Q: The target is a YcaO domain-containing protein from Actinomycetes, possibly just one domain of it, and the binder is a nanobody.

Target sequence: MTEGTGRRPEVDLASGVEDVTLSILEWLGEQGVRAMIRVDAERMRDGQPAWTFAASGGPLDGGMRADGASVAECMGRALLRMREAGLAVPF

Starting nanobody: QVQLVESGGGMVQPGGSLRLSCAASGFKFILFDMSWVRRAPGKGPEWVSTIDYDGSSIYYADSVKGRFTISRDNAKNTLYLQMNSLKPEDTALYYCARVNYDVDPGGETLYWGQGTQVTVSS

In silico complex, binder last:
């Protein structure tokens, strides 16, 4: 996995993937929900789902966690869980 | 009021099987990951197994892998633990637990049931 400088063809900022995830986190903050997404390098190296979303506070009784092998899988599971909990996630 | 009521424990000879059940009430069961934890005589709590809210991910302690199976029936608000090939070291009080998450470090806590006794005598 490489990072270029100046022009970054490997990172397509117009794709919106990062914006959707960050927008969800920002929206959650506005609802009084503490949230984070992280990657566990050891699980990734071992071929296990390495992405974790965690959230607590506000309308989330007991908090929640979701895991995935990719950011998209992790956030998709997180959105499903939040909607089941009654959060009207706009995305 | 959150309630977790375990049942299905008992006495069994080594090599035997038991199926534990946990009836959940007072909360929306389908929103929570659930765990089994056990407490052997003279020891602290030992995590046994966890199942995600929709059953899609399942985790076991090394000591029970291949012998125990966790499952859940979200329509009946019930958690299960099928225990096969039981050994004397499996003797413990088994607790059903609701997993609560927080984003802060150390961010999982458990909300415990009353426990059901499993005794495996040689």
């Amino acid at each position: 996995m490489t990072e270029g400088t100046g022009r970054r063809p490997e990172v397509d900022l117009a794709s919106g993937v990062e914006d959707v995830t960050l927008s969800i986190l920002e929206w959650l903050g506005e609802q009084g929900v503490r949230a984070m997404i992280r990657v566990d390098a050891e699980r990734m190296r071992d071929g296990q789902p390495a992405w974790t979303f965690a959230a607590s506070g506000g309308p989330l009784d007991g908090g929640m966690r979701a895991d995935g092998a990719s950011v998209a899988e992790c956030m998709g599971r997180a959105l499903l869980r939040m909607r089941e909990a009654g959060l009207a996630v706009p995305f | 009021q959150v309630q977790l009521v375990e049942s299905g424990g008992g006495m069994v000879q080594p090599g035997g099987s038991l199926r534990l059940s946990c009836a959940a009430s007072g909360f929306k069961f389908i929103l929570f990951d659930m765990s089994w934890v056990r407490r052997a005589p003279g020891k602290g709590p030992e995590w046994v197994s966890t199942i995600d809210y929709d059953g899609s991910s399942i985790y076991y302690a090394d000591s029970v892998k291949g012998r125990f199976t966790i499952s859940r029936d979200n329509a009946k608000n019930t958690l299960y633990l099928q225990m096969n090939s039981l050994k004397p070291e499996d003797t413990a009080l088994y607790y059903c637990a609701r997993v609560n998450y927080d984003v802060d470090p150390g961010g999982e806590t458990l909300y415990w049931g009353q426990g059901t006794q499993v005794t495996v005598s040689s």

How does this design sit on the target?

A: It has no reliably predicted pose. All structures and changes in binding here come from a computational model assessing predicted interfaces, not from measurement. Each trial edits the template, meaning the best nanobody so far. Residues are numbered sequentially along each chain, not by an antibody scheme.

Q: What happens when the binder's Tyr53, in CDR2, goes to Phe?

A: Tyr53 has no dependable contacts to compare. Predicted binding is about unchanged, so the template stays. Phe53 lies against the target's Leu80 and Arg81, and the hydroxyl seems to matter little.

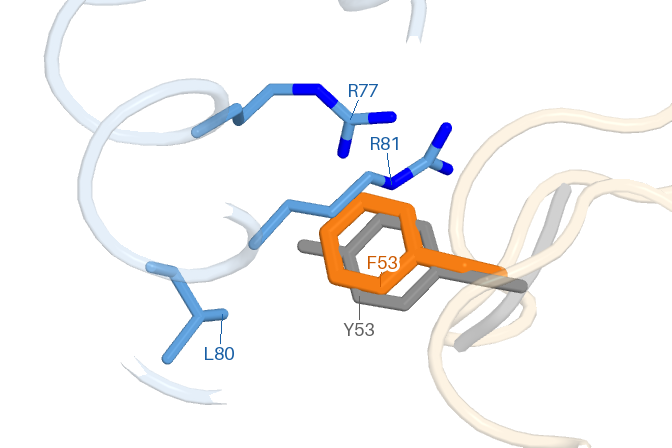
Tyr53 to Phe, with the old side chain gray, the new one orange, and target residues Arg77, Leu80 and Arg81 blue. Here and below, any dashes link polar atoms that lie close in one sampled model; the text goes by what most predictions agree on, which may be fewer bonds.

Q: And Asp102 to Thr, in CDR3?

A: Asp102 has no known partner yet. The variant ranks about the same and is not kept. Its pose is still uncertain.

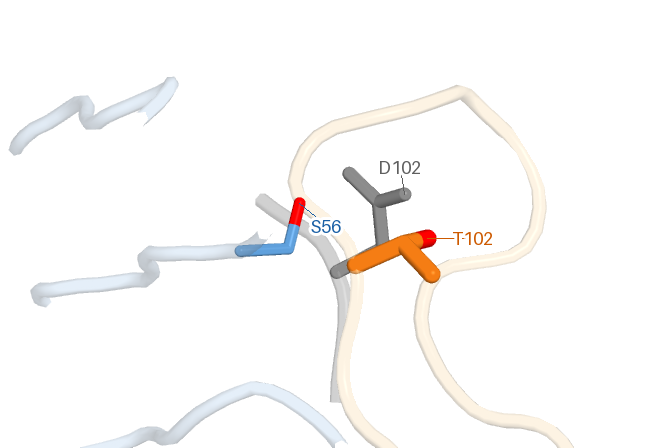
Asp102 to Thr beside the target's Ser56, with the old binder laid onto the new pose.

Q: What about Asp102 to Tyr?

A: Replacing the same unplaced aspartate this way is predicted to diminish binding. A bulky ring may fit less well than a short side chain, though there is no reliable pose to confirm it.

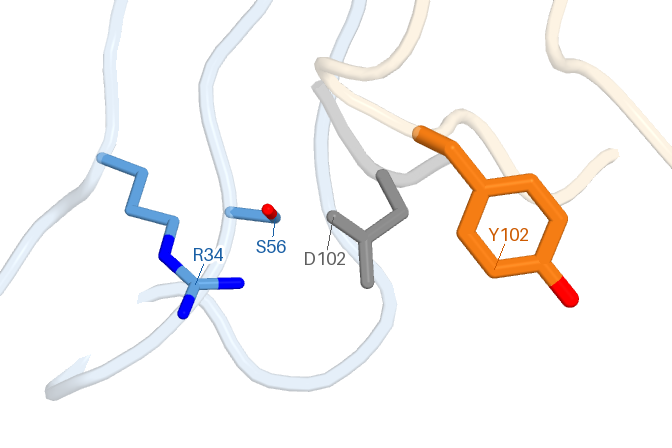
Asp102 to Tyr, with target residues Arg34 and Ser56.

Q: How do Tyr53 to Arg, Ser56 to Ala and Arg98 to Lys fare together?

A: None of these binder residues has established contacts. Predicted affinity is lower. The variant cannot be placed either, so the cause is unclear.

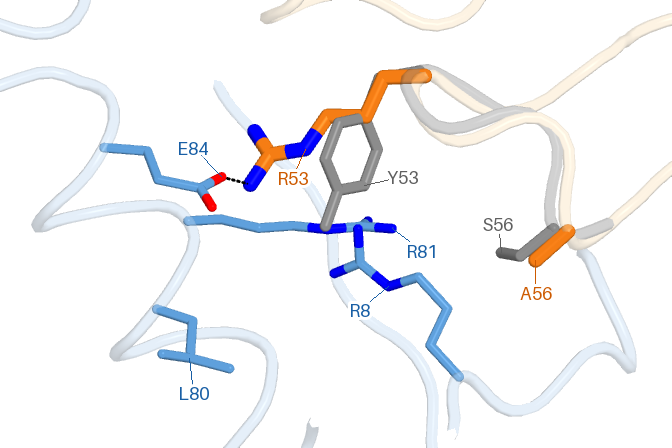
Tyr53 to Arg and Ser56 to Ala near target residues Leu80, Arg81 and Glu84, with the old binder laid onto the new pose.

Q: What of Leu31 to Ile, Val103 to Leu and Asp104 to Phe?

A: Their partners are likewise unknown, and the variant ranks worse. With three edits and no settled pose, none can be singled out.

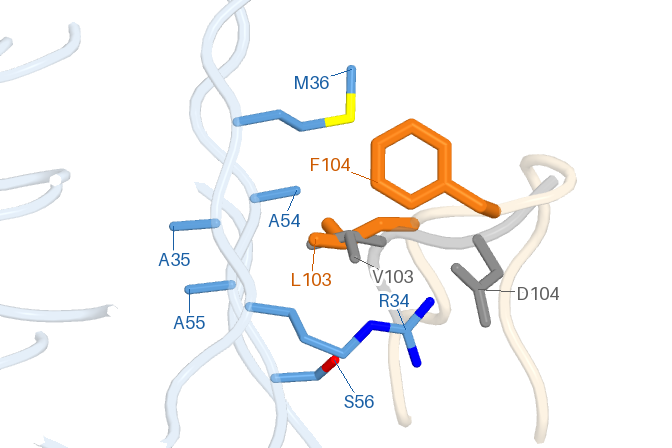
Val103 to Leu and Asp104 to Phe, with target residues Arg34 through Met36 and Ala54 through Ser56.

Q: And Val103 to Asp alone?

A: Val103 has no trustworthy placement at this stage. Predicted binding is weaker with Asp. The pose stays unresolved, but the position may prefer a small nonpolar side chain to a charge.

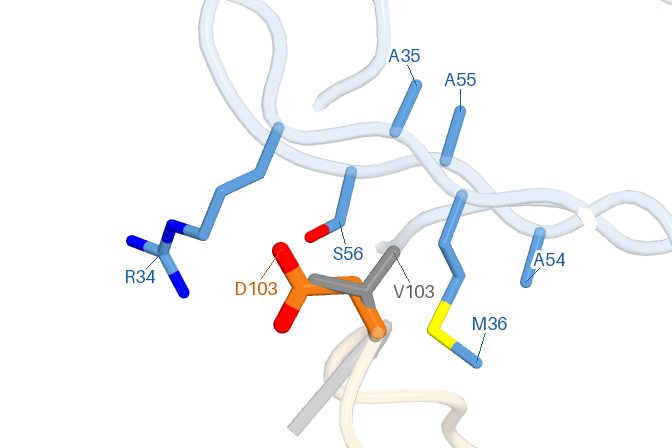
Val103 to Asp, with target residues Arg34, Met36, Ala54 and Ser56.

Q: What does Ser57 to Tyr do in CDR2?

A: Ser57 has no assignable contacts. The edit is predicted to boost binding and enters the template. Tyr57 rests against the target's Pro49, Asp67, Gly68 and Arg77 and hydrogen-bonds to Glu73. The ring probably helps anchor the loop, covering surface and carrying a hydroxyl beyond serine's reach.

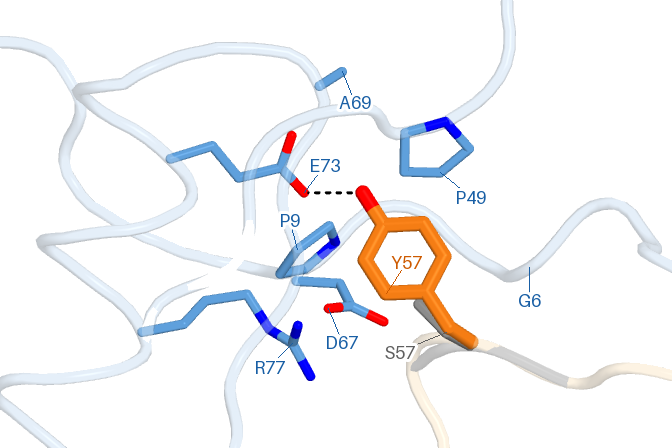
Ser57 to Tyr among target residues Pro49, Asp67, Glu73 and Arg77, with the old binder laid onto the new pose.

Q: How about Phe32 to Asp, Asp52 to Ser and Gly55 to Tyr?

A: Phe32, in CDR1, lies on the target's Gly62, Asp52 forms a salt bridge with its Arg77, and Gly55 has no consistent partner. Predicted affinity is far lower, and the pose becomes uncertain. Losing both the ring and the charge pair is a plausible cause, though the edits cannot be separated.

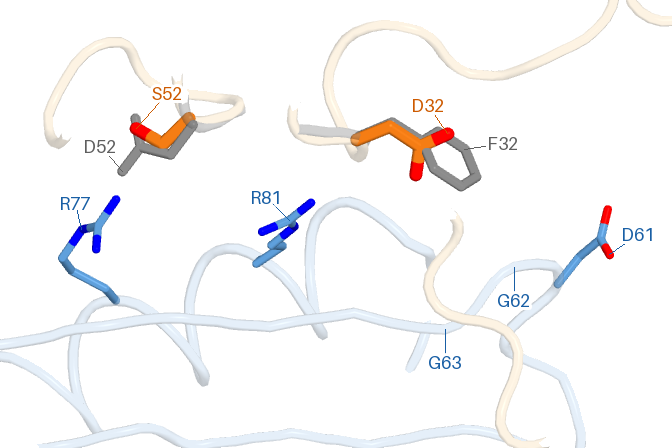
Phe32 to Asp and Asp52 to Ser near target residues Gly62 and Arg77, with the variant laid onto the earlier pose.

Q: What comes of Tyr59 to Asn?

A: Tyr59, in CDR2, hydrogen-bonds to the target's Asp67. The variant ranks worse. Asn59 makes no lasting contact, probably because it is too short to reach that carboxylate.

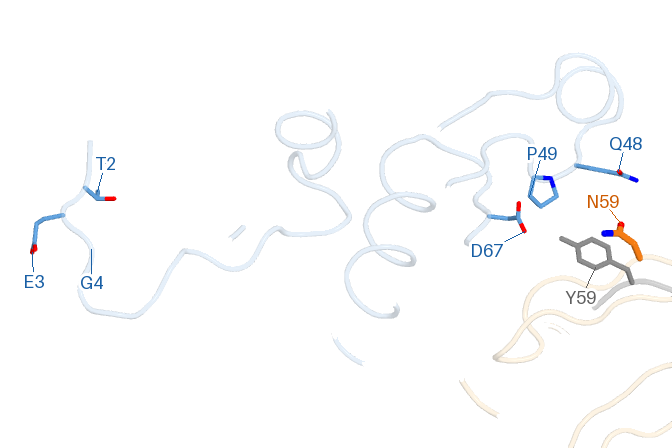
Tyr59 to Asn, with target residues Gln48, Pro49 and Asp67.

Q: And Asp54 to Ser, Tyr101 to Trp and Pro105 to Arg?

A: Asp54 forms a salt bridge with the target's Arg77. In CDR3, Tyr101 makes a backbone-to-backbone hydrogen bond with the target's Gly62 and lies along Gly63, Met64 and Arg65, while Pro105 has no regular partner. Predicted binding is stronger, and all three edits carry forward.

Trp101 keeps the same contacts, Ser54 only grazes Arg77, and Arg105 holds on to nothing. The binder's Glu108 also loses its salt bridge to the target's Arg65, so the contacts do not explain the gain.

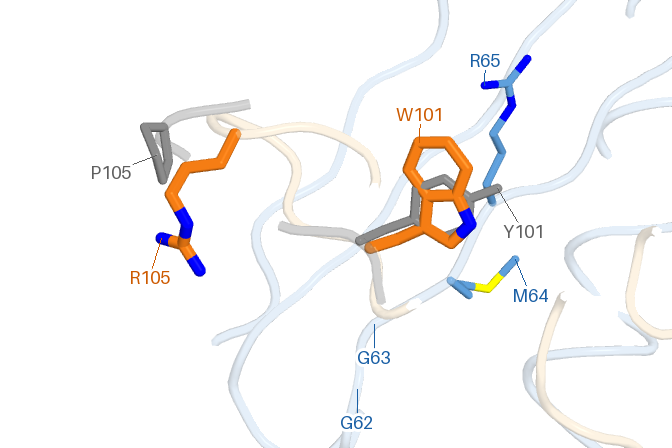
Tyr101 to Trp and Pro105 to Arg, with target residues Gly62 through Arg65.

Q: What if Trp101 alone goes back to Tyr?

A: Trp101 covers the target's Gly62 through Arg65. Reverting it is predicted to diminish binding, so Trp stays. Tyr101 keeps the backbone bond and touches the target's Ala54, Met64 and Arg65, and the binder's Asp104 gains contact with Arg34. However, Tyr57 loses the target's Pro49 and Arg77, and Asp102 loses its hydrogen bond to the target's Ser56. The larger ring may seat both CDR2 and CDR3 better.

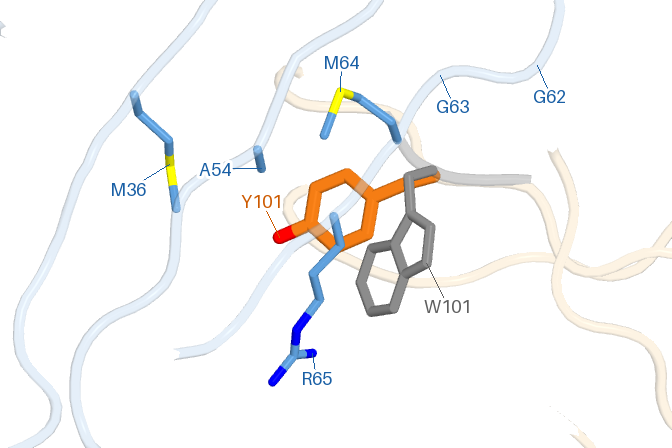
Trp101 to Tyr, with target residues Ala54, Gly62, Met64 and Arg65.

Q: How does Tyr59 to Thr compare?

A: Tyr59 still bonds to the target's Asp67. With Thr, predicted binding is much weaker, and no dependable pose remains. Both shorter polar replacements do poorly, suggesting that the ring's reach matters.

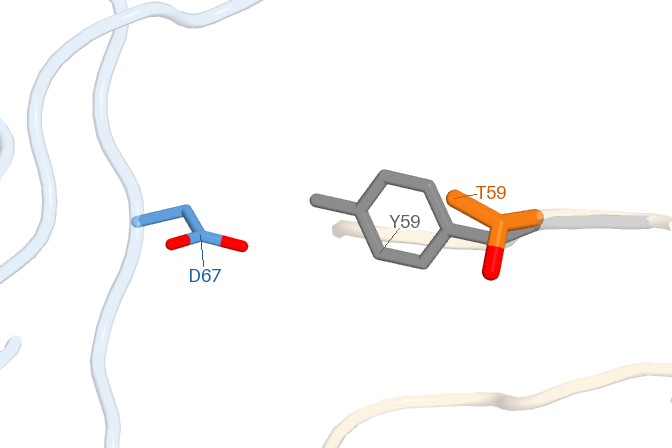
Tyr59 to Thr near the target's Asp67, with the variant laid onto the earlier pose.

Q: What about Asp102 to Gln?

A: Asp102 hydrogen-bonds to the target's Ser56, on a strand. Predicted affinity is lower after the edit, and Gln102 only brushes that serine. Since Thr is neutral and Tyr unfavorable in the starting design, a short polar side chain seems to fit best.

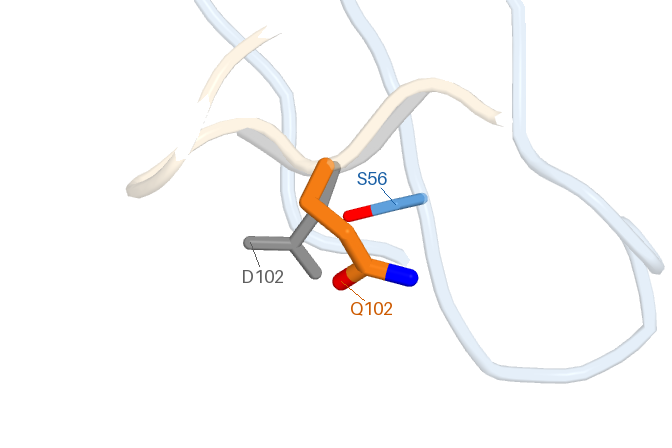
Asp102 to Gln beside the target's Ser56.

Q: And Phe32 to His?

A: Phe32 sits against the target's loop at Gly62. The variant ranks worse. His32 makes only glancing contact with the target's Asp61, Gly62 and Arg81. The binder's Arg98 gains a salt bridge to Asp61, but Asp102 loses its bond to the target's Ser56. A nonpolar ring may lie better on the backbone that glycine leaves exposed.

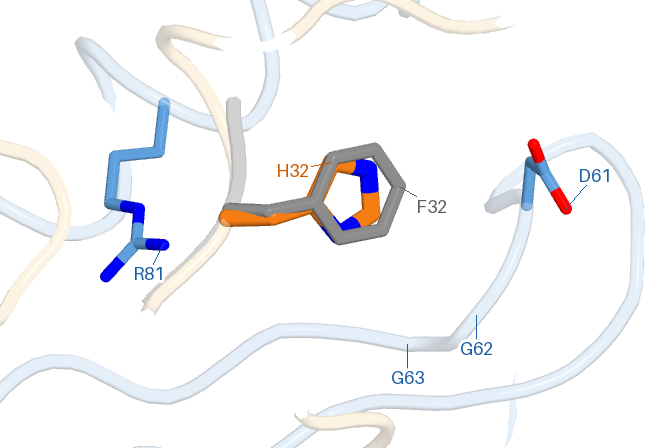
Phe32 to His, with target residues Asp61, Gly62, Gly63 and Arg81.

Q: What does Tyr53 to Trp do?

A: Tyr53 leans on Arg81 in the target's helix. Predicted affinity is higher, and this variant becomes the template. Trp53 touches the same residue, so no new partner explains the gain. A broader ring may cover more of the arginine, which would fit Phe making no difference earlier.

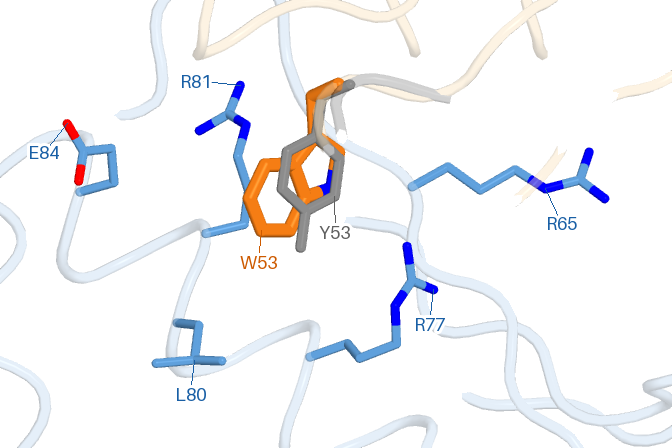
Tyr53 to Trp, with target residues Arg77, Leu80, Arg81 and Glu84.

Q: How about Leu31 to Tyr, Ser54 to Arg and Ser56 to Thr in the binder?

A: Leu31, in CDR1, nestles against the target's Arg81, Glu84 and Ala85, and its backbone hydrogen-bonds to Arg81. Ser54 now hydrogen-bonds to the target's Arg77, which the binder's Ser56 just skims. The variant ranks far worse and cannot be placed reliably. Arg54 might repel Arg77, or Tyr31 might crowd the helix, but neither effect is isolated.

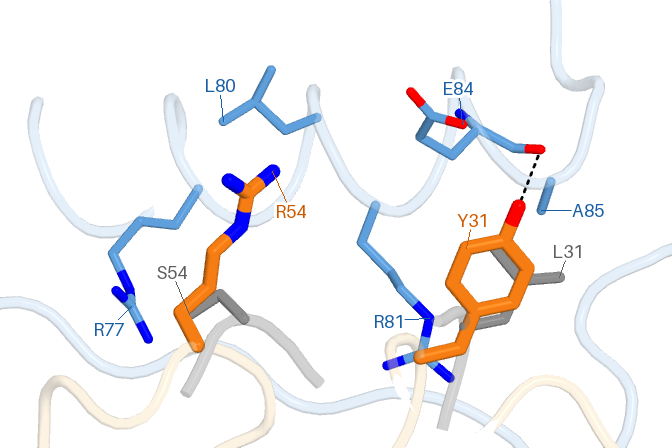
Leu31 to Tyr and Ser54 to Arg near target residues Arg77, Arg81, Glu84 and Ala85, with the variant laid onto the earlier pose.

Q: And Leu31 to Tyr with Phe32 to Val and Asn100 to Asp?

A: Leu31 holds the same helix, while Phe32 and Asn100 both touch the target's Gly62. Predicted binding is far weaker. Tyr31 keeps the target's Arg81 and Glu84 but not Ala85, Val32 has no stable contact, and Asp100 stays on Gly62. The binder's Lys28 and Ile30 both let go of Glu84. Trp53 gains a hydrogen bond to the backbone of the target's Arg65, and Val103 gains contact with its Ala35, but these apparently cannot offset a loosened CDR1.

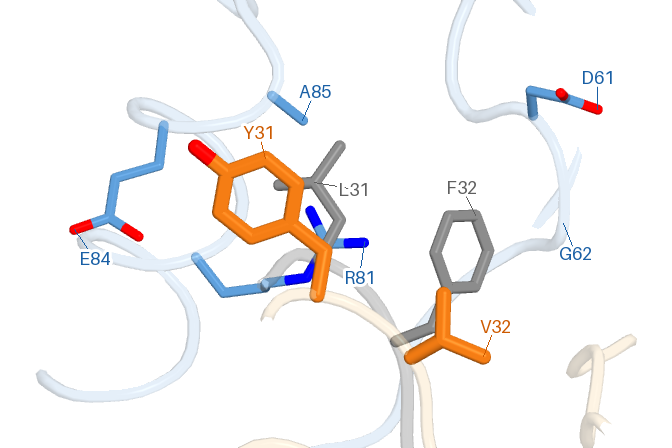
Leu31 to Tyr and Phe32 to Val, with target residues Gly62, Arg81, Glu84 and Ala85.

Q: Which design is best overall?

A: The one carrying Tyr53 to Trp, Asp54 to Ser, Ser57 to Tyr, Tyr101 to Trp and Pro105 to Arg. It ranks far better than the start, and its interface is predicted with moderate confidence.

Final nanobody: QVQLVESGGGMVQPGGSLRLSCAASGFKFILFDMSWVRRAPGKGPEWVSTIDWSGSYIYYADSVKGRFTISRDNAKNTLYLQMNSLKPEDTALYYCARVNWDVDRGGETLYWGQGTQVTVSS

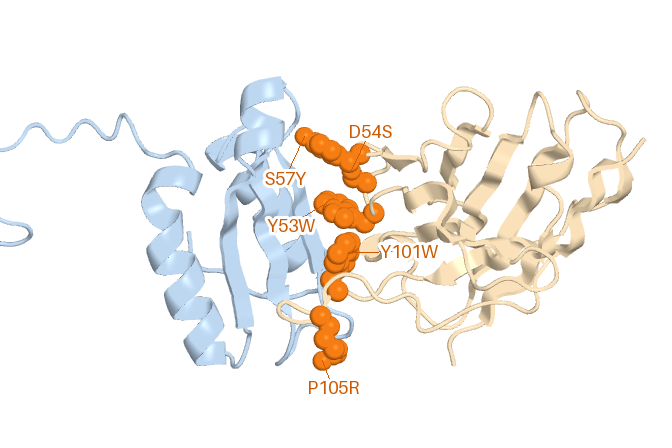
The final complex, with the target pale blue, the binder pale orange, and side chains that differ from the start as orange spheres.

Q: What does this target want from a binder?

A: The predictions favor large aromatic side chains on the binder: Tyr57 reaching Glu73, Tyr59 reaching Asp67, Trp53 on Arg81, Phe32 on Gly62, and Trp101 along Gly62 through Arg65. Aliphatic residues complete the packing, with Ile30 and Leu31 on the target's helix and Val103 on its strands.

Charges pair up around them: the binder's Asp52 with Arg77, Asp102 and Asp104 with Arg34, and Lys28 with Glu84. No trial isolates these salt bridges. The binder's Arg105 sits near the like-charged Arg34 and has no demonstrated benefit of its own.

The predictions disfavor shortening binder position 59, shrinking the ring at 101, lengthening 102, or putting His at 32 or Asp at 103. Tyr at 31 and Arg at 54 also look risky, though that evidence comes only from combined edits.